Researcher: The target is L-ectoine synthase from Gordonia neofelifaecis: MIVRSTGEISGTDREVHGETWVSKRIILADDGVGFSHHETTVEPNTETPLHYPDYIEAVWLIDGRGTLVDRDNHRTYRLEPGTMYLLDGHERHSIIAKTTLRMYCVFAPAVPPRAAE

The starting binder is an antibody Fv, with heavy (HC) and light (LC) chains each numbered sequentially: VH: DVQLQESGPSLVKPSQTLSLTCSVTGDSINSGFWSWIRKFPGNRLEYMGYVDDDGDTSYNPSLKSRISITRDTSKNQYYLDLNSVTTEDTATYYCANTLTYYWGQGTLVTVSA VL: DIVLTQSPATLSVTPGNSVSLSCRASQSVGGYLHWYQQKSHESPRLLIKYASELESGIPSRFRGRGRGTRFRLSINSVETEDFGMYFCQQDYFSPPTFGGGTKLEIK

Folding the sequences together gives this model.
């Protein structure tokens, strides 16, 4: 059994910073379970292009408002609390944060630790 | 097929507001990113901003105090207002859907006393 | 803003010869670099998206390469219809920005 909190991993190498986002990586490849699980916060008034060609990602939006842009299929979707999306086609996408976004992200296969890259 | 068409005055005096209309056919402006892009003499292109499917806007910071992009979904049109123009705003103005890469034909606007 | 520097500014070529155009970004834009062609009195036409993906309906003599800060557009066996302006554009960073263009002209 593994139990971790976001408070316990803050300031460690499980906290990863992008230009517009912070990811607190609760489950990673080192945990040996075949998927990873992250809490991600995105800064307000940002546009973040993303592409994960080697992963399937499921995202659950917990708080905030924004727009999900499917760049491959030329579609947009509203992001609001309770929205879930699955990138089963490895789609190039953008997240437009109209407010601070907080989301839970699951990747398969598991993401390696940033320091191991 | 999707078509975008710019319309408005070709000559605007300094200090006035430049106002343009983009008429869209073959698609609804209720979905996507409806943008304005301009090309200056000398072939420099500048992205100006967009209005999205919620009516929210995003502007190039270099223009944010002077630009307004609005829409009228009942007419399937969106608009550019650029305030306090100078001769440096002389350009060909394009409307474009920057999600799907469709562009209008462009309209030359000259700012001259 | 991300500066895209295109070189050369003008490229003179005899039809049938091949050319290569350069676009350099001031910071890494990953693969988010697109190429447009613009002929006189026309709107820009998308040729290549995401550095190397040929847009539907574009001839296979056009080829894009690059990632990060360095990108190239190649045209094998230039045809008379290819003369005009070529622009690179990035949309990784907001606002999107364009290069200054390369004019391809007959030698």
């Amino acid at each position: 059994m593994i139990v971790r909190s976001t408070g316990e991993i803050s300031g460690t190498d499980r906290e990863v910073h992008g230009e517009t986002w912070v990811s607190k990586r609760i489950i990673l490849a080192d945990d040996g379970v075949g998927f990873s699980h992250h809490e991600t916060t995105v800064e307000p008034n940002t546009e973040t292009p993303l592409h994960y060609p080697d992963y399937i990602e499921a995202v659950w939006l917990i708080d905030g408002r924004g727009t999900l842009v499917d760049r491959d299929n030329h579609r947009t979707y509203r992001l609001e609390p309770g929205t879930m999306y699955l990138l089963d086609g490895h789609e190039r996408h953008s997240i437009i944060a109209k407010t601070t976004l907080r989301m839970y992200c699951v990747f398969a296969p598991a993401v390696p630790p940033r320091a191991a890259e | 097929d999707v078509q975008l068409q710019e319309s408005g005055p070709s000559l605007v005096k300094p200090s006035q507001t430049l106002s343009l209309t983009c008429s869209v056919t073959g698609d609804s402006i209720n979905s996507g990113f409806w943008s304005w892009i301009r090309k200056f003499p000398g072939n420099r292109l500048e992205y100006m901003g967009y209005v999205d499917d919620d009516g929210d806007t995003s502007y190039n910071p270099s223009l944010k105090s002077r630009i307004s992009i609005t829409r009228d979904t009942s007419k399937n049109q969106y608009y550019l207002d650029l305030n306090s123009v100078t001769t440096e705003d002389t350009a060909t103005y394009y409307c474009a859907n920057t999600l799907t890469y469709y562009w209008g034909q462009g309209t030359l606007v000259t700012v001259s006393a | 803003d991300i500066v895209l520097t295109q070189s050369p500014a003008t490229l003179s070529v005899t039809p049938g010869n091949s050319v290569s155009l350069s676009c350099r970004a001031s910071q890494s834009v990953g693969g988010y670099l697109h190429w447009y062609q613009q002929k006189s009195h026309e709107s820009p036409r998308l040729l290549i998206k995401y550095a190397s993906e040929l847009e539907s309906g574009i001839p296979s003599r056009f080829r894009g390469r690059g990632r990060g800060t360095r990108f190239r557009l190649s045209i094998n066996s230039v045809e008379t219809e290819d003369f005009g302006m070529y622009f690179c554009q990035q949309d990784y960073f907001s606002p999107p920005t364009f290069g200054g263009g390369t004019k391809l002209e007959i030698k």

How does it sit?

Modeller: Every structure and binding outcome here is a prediction from modelled complexes, not a measurement. HC Asp52, Asp54 and Asp56 form salt bridges with a basic target patch of Arg65, Arg78 and Lys98. HC Phe33 and Leu99 rest against the target strands around Val69 and His74 to Thr76. The light chain meets target Pro49, Arg71 and Arg92. This design is our first template, the best so far.

Researcher: If HC Asp54Gly/LC Phe93Asp were built, would it beat the template?

Modeller: Probably not; it is predicted to fall short. Gly54 gives up the salt bridges to target Arg78 and Lys98, and HC Asp52 loses Lys98 too. In CDR-L3, Asp93 abandons phenylalanine's contact with target Glu19.

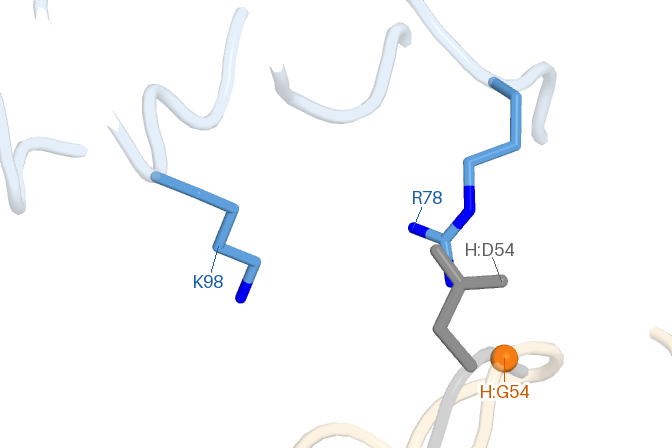
HC Asp54Gly beside target Arg78 and Lys98, with the old side chain gray, the new orange and target residues blue. The close-ups each come from a single predicted structure, whose polar contacts are dashed; the text goes by what most predictions agree on, which may be fewer bonds.

Researcher: HC Ser58Leu/LC Tyr50Arg binds about as well as the template: true or false?

Modeller: False; predicted binding is far worse, with no reliable placement. LC Tyr50 in the template hydrogen-bonds to target Arg71 and lies against Arg92, so arginine there may be repelled. HC Ser58 has no lasting contact to lose.

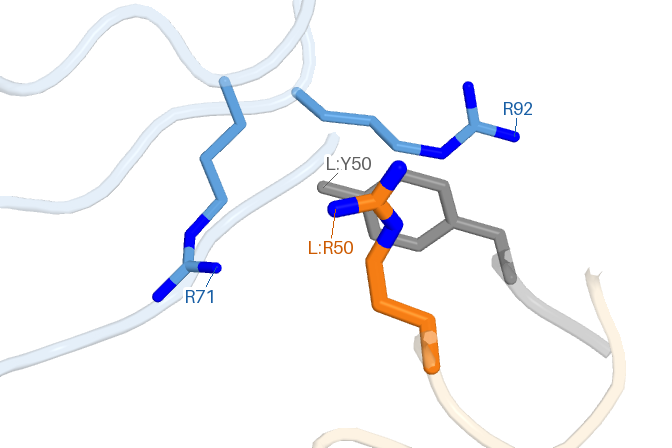
LC Tyr50Arg with target Arg71 and Arg92.

Researcher: How does HC Tyr101Leu/LC Tyr50Arg compare?

Modeller: Far weaker in the prediction, again without a trustworthy pose. HC Tyr101 only grazes target His74, so suspicion falls on the shared arginine.

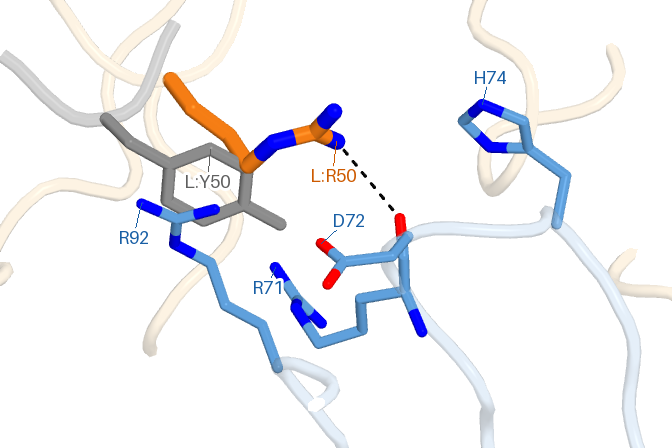
LC Tyr50Arg near target Arg71, His74 and Arg92.

Researcher: Does LC Phe93Ala/Ser94Lys reduce affinity?

Modeller: No, predicted affinity seems steady. Ala93 loses target Glu19, while Lys94 leans on target Glu47 and hydrogen-bonds to the Asn45 backbone. Either these changes cancel or neither matters much.

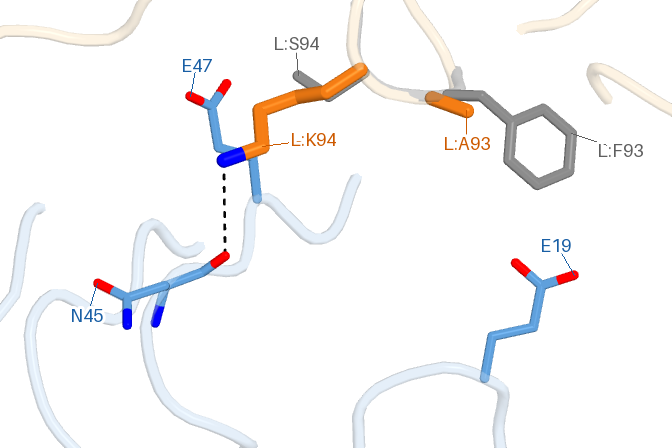
LC Phe93Ala/Ser94Lys with target Glu19, Asn45 and Glu47.

Researcher: Would HC Asp53Pro/Asp54Arg outdo the template?

Modeller: It is expected to fall far short. Pro53 touches target Thr76 but loses aspartate's hydrogen bond. Arg54 reaches the target's Gly66 backbone, yet brings positive charge near Arg65 and Arg78, probably a costly repulsion. HC Asp52 and Asp56 also lose salt bridges.

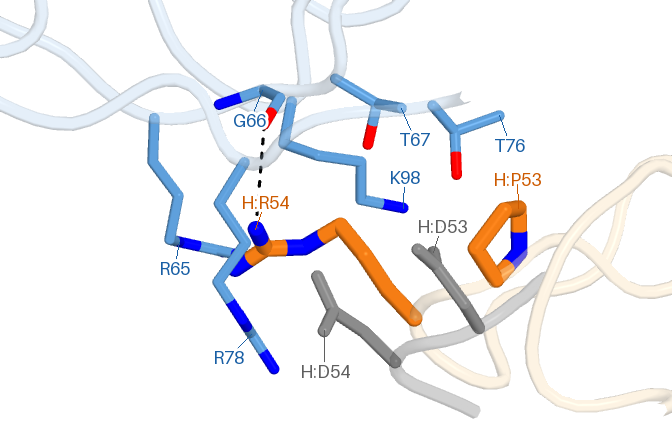
HC Asp53Pro/Asp54Arg with target Arg65, Thr76 and Arg78.

Researcher: HC Asp54Gly/Asp56Glu matches the template: true or false?

Modeller: False; modelled binding is worse. Glu56 preserves the bridges to target Arg65 and Lys98, whereas Gly54 again forfeits its own, making it the likelier cause.

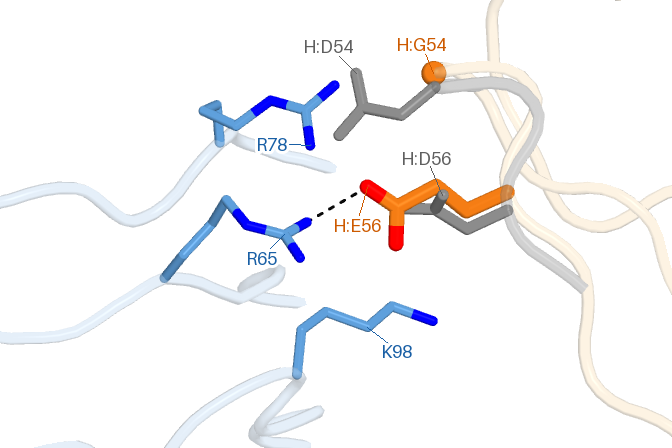
HC Asp54Gly/Asp56Glu with target Arg65, Arg78 and Lys98.

Researcher: Describe how HC Gly32Trp/LC Tyr92Leu binds.

Modeller: More weakly than the template, by prediction. Where CDR-H1's glycine just brushes target Thr76, tryptophan covers His74 to Thr76. HC Leu99 loses its packing on His74 and Arg75, suggesting crowding. LC Leu92 keeps tyrosine's contact with target Pro49.

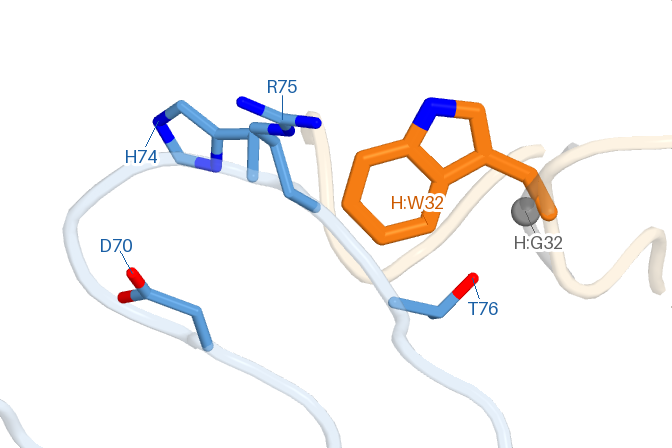
HC Gly32Trp with target His74, Arg75 and Thr76.

Researcher: Does HC Asp56Glu/LC Glu53Gln lower affinity?

Modeller: Yes, computed affinity decreases. Glu56 again keeps its bridges, but neutral Gln53 in CDR-L2 cannot keep the one to target Arg92. That lost charge pair is a plausible cause, though the longer Glu56 may contribute.

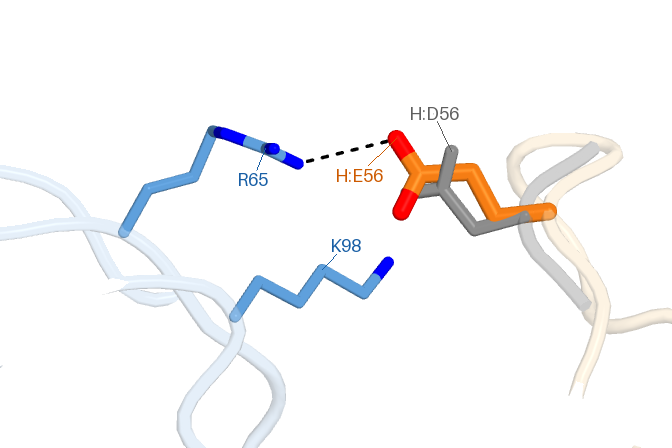
HC Asp56Glu with target Arg65 and Lys98.

Researcher: Would HC Asp54Tyr/Leu99Gln beat the template?

Modeller: Probably not; the prediction is weaker. Tyr54 replaces its salt bridges with packing on target Arg78 and Lys98 and a hydrogen bond to the Gly66 backbone. Polar Gln99 retains its backbone bond to target His74 but loses leucine's packing. Either change could hurt.

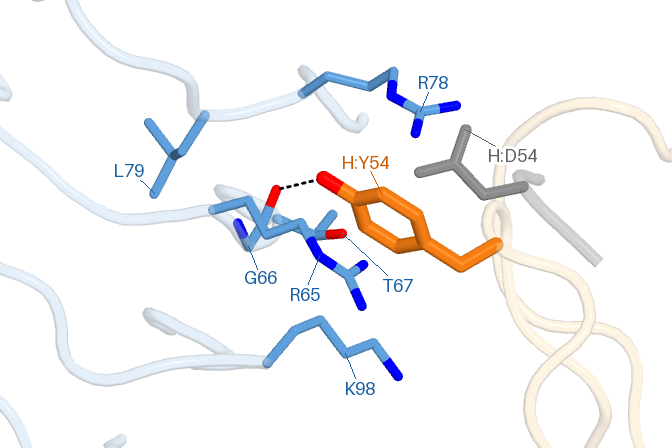
HC Asp54Tyr with target Gly66, Arg78 and Lys98.

Researcher: HC Phe33Leu/LC Ser94Thr binds about like the template: true or false?

Modeller: False; it is predicted to bind better and becomes the template. Leu33 keeps target Thr76 and Ile96 but releases Val69. HC Ser31 and the Gly32 backbone gain hydrogen bonds to Thr76, and HC Ser58 gains one to target Glu47. Thr94, like serine, hardly reaches Glu47. The smaller leucine may let CDR-H1 settle closer, but neither substitution is tested alone.

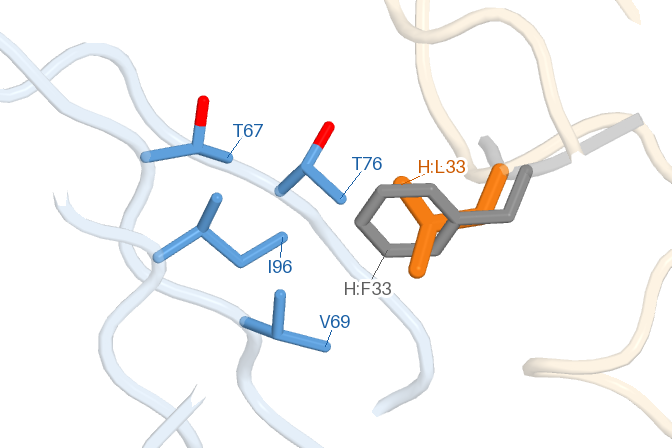
HC Phe33Leu with target Val69, Thr76 and Ile96.

Researcher: How does HC Ser31Gly/Leu99Phe compare with this template?

Modeller: Predicted binding is about equal, so the template stays. Gly31 uses its backbone to hydrogen-bond to target Thr76 in serine's place. Phe99 keeps target Val69 and trades His74 and Arg75 for Arg71, so another hydrophobic side chain seems acceptable.

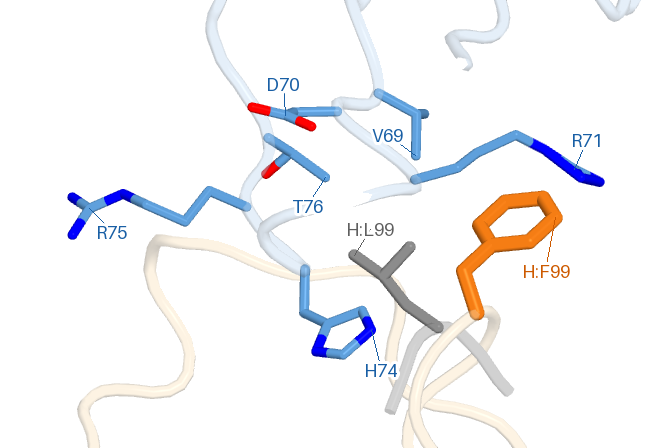
HC Leu99Phe with target Val69, Arg71, His74 and Arg75.

Researcher: Does HC Leu99Arg/LC Tyr32Asp reduce affinity?

Modeller: Yes, predicted affinity drops sharply. Arg99 bridges to target Glu47 and Asp32 to target Arg71, but leucine's packing and tyrosine's contact with Pro49 vanish. The pose shifts, and HC Tyr50 loses Glu47. The new charge pairs apparently cannot replace that fit.

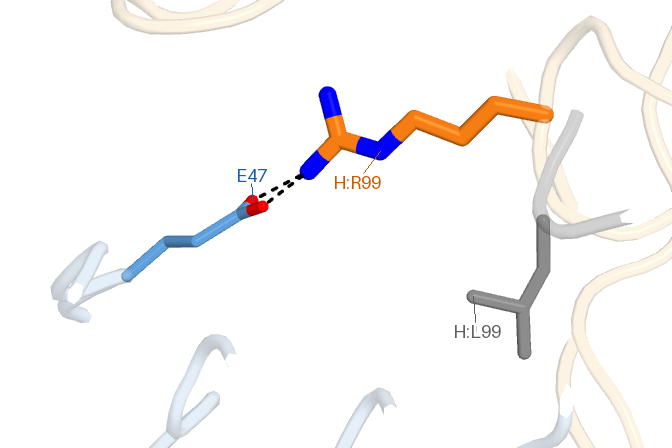
HC Leu99Arg with target Glu47, the old binder overlaid on the new pose.

Researcher: Would HC Gly32Ser/Asp53His outdo the template?

Modeller: Most likely, yes; predicted binding improves, and both substitutions carry forward. Ser32 keeps the backbone bond to target Thr76. His53 retains aspartate's hydrogen bond to Thr76, lies along Thr76 to Arg78, and bonds to Arg78 through its backbone. HC Asp54 now also packs against Arg78, though HC Ser31 loses its bond. The ring's broader contact may explain the gain, but its share is not isolated.

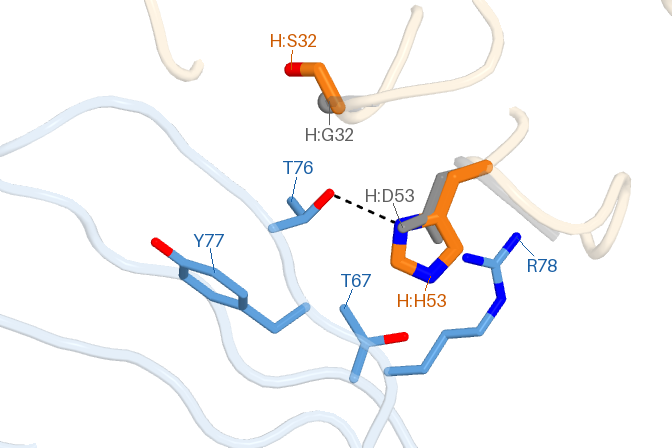
HC Gly32Ser/Asp53His with target Thr76, Tyr77 and Arg78.

Researcher: HC Asp54Asn/Tyr101Phe equals the new template: true or false?

Modeller: False; it is computed to bind far worse. Asn54 offers target Arg78 a hydrogen bond in place of the salt bridges, while HC Asp52 loses Lys98 and HC His53 loses Arg78. Phe101 gives up only a marginal contact. Asparagine is shaped like aspartate, which points to the missing charge.

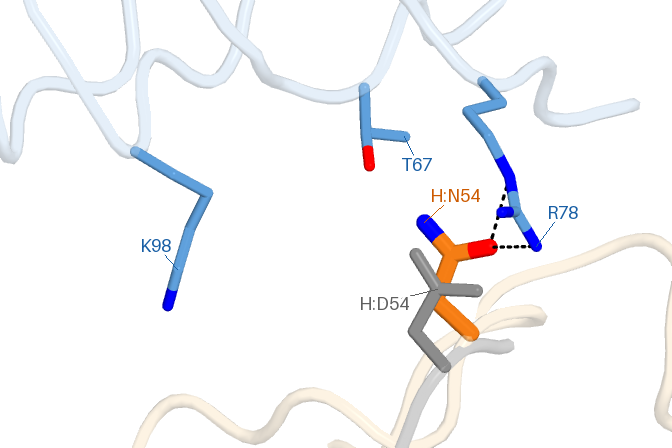
HC Asp54Asn with target Arg78 and Lys98.

Researcher: Describe how HC Asp54Glu/Leu99Gly binds.

Modeller: Less tightly than the template, in the model. Glu54 keeps the salt bridges, but Gly99 loses all of leucine's contacts with target Val69, Arg71, His74 and Arg75. That emptied space is the likelier cause, although HC His53 also loses its backbone bond to Arg78.

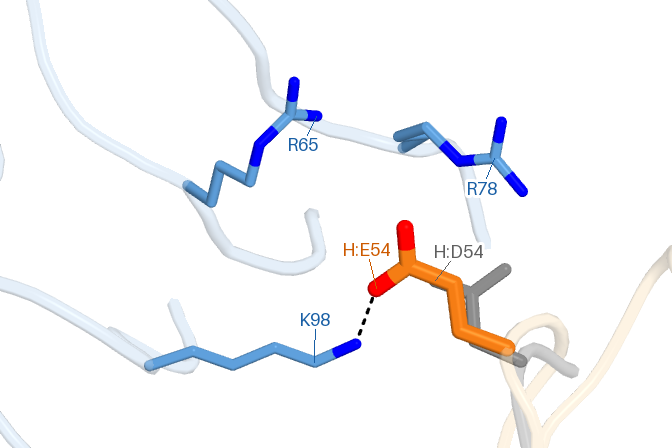
HC Asp54Glu with target Arg65, Arg78 and Lys98.

Researcher: Does HC Asp56Asn/Tyr101Ile lower affinity?

Modeller: Yes, expected affinity falls. Asn56 exchanges its bridges to target Arg65 and Lys98 for a hydrogen bond to Lys98, and HC Asp52 loses its bridge. Closer packing of Ile101 on target His74 and new HC contacts with Arg75 apparently do not compensate.

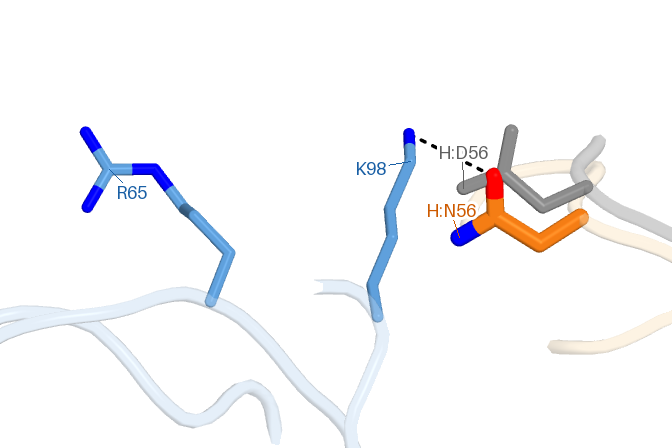
HC Asp56Asn with target Arg65 and Lys98.

Researcher: Would HC Ser31Leu/Thr100Asn beat the template?

Modeller: Probably not; they are predicted to be even, so the template stays. Leu31 bonds through its backbone to target Thr76, which serine only skims, and Asn100 rests on target His74 as threonine does.

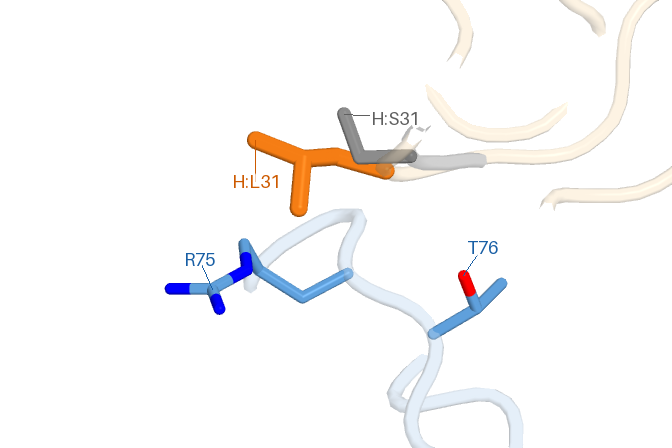
HC Ser31Leu with target Arg75 and Thr76.

Researcher: Which design is best overall?

Modeller: The one carrying HC Gly32Ser/Phe33Leu/Asp53His and LC Ser94Thr, predicted to bind far better than the start, with a confidently modelled interface: VH: DVQLQESGPSLVKPSQTLSLTCSVTGDSINSSLWSWIRKFPGNRLEYMGYVDHDGDTSYNPSLKSRISITRDTSKNQYYLDLNSVTTEDTATYYCANTLTYYWGQGTLVTVSA VL: DIVLTQSPATLSVTPGNSVSLSCRASQSVGGYLHWYQQKSHESPRLLIKYASELESGIPSRFRGRGRGTRFRLSINSVETEDFGMYFCQQDYFTPPTFGGGTKLEIK

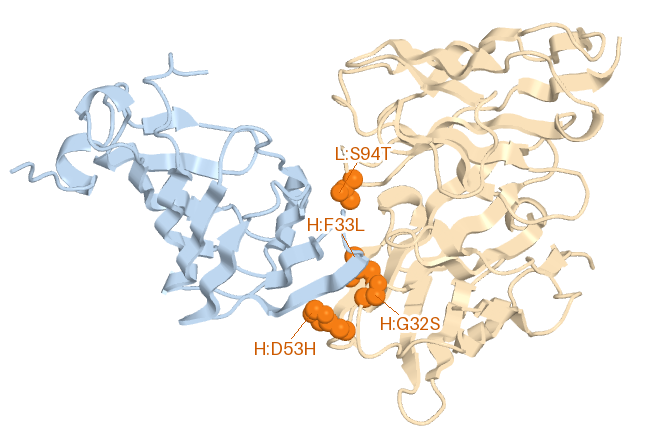
The final complex, target pale blue and binder pale orange, with side chains that differ from the start as orange spheres.

Researcher: What does this target want from a binder?

Modeller: The predictions favor acids at HC 52, 54 and 56, facing target Arg65, Arg78 and Lys98. Along target Thr76 to Arg78, they favor a compact CDR-H1, with Ser32 and Leu33, beside HC His53. HC 99 suits a hydrophobic side chain such as leucine or phenylalanine. The light chain keeps Tyr32 and Tyr92 on target Pro49, with Tyr50, Glu53 and Asp91 attending target Arg71 and Arg92.

Since the substitutions come in pairs, individual blame is inferred. Still, the predictions argue against removing those acids, placing arginine at HC 54 or LC 50, crowding HC 32, or making HC 99 polar or tiny.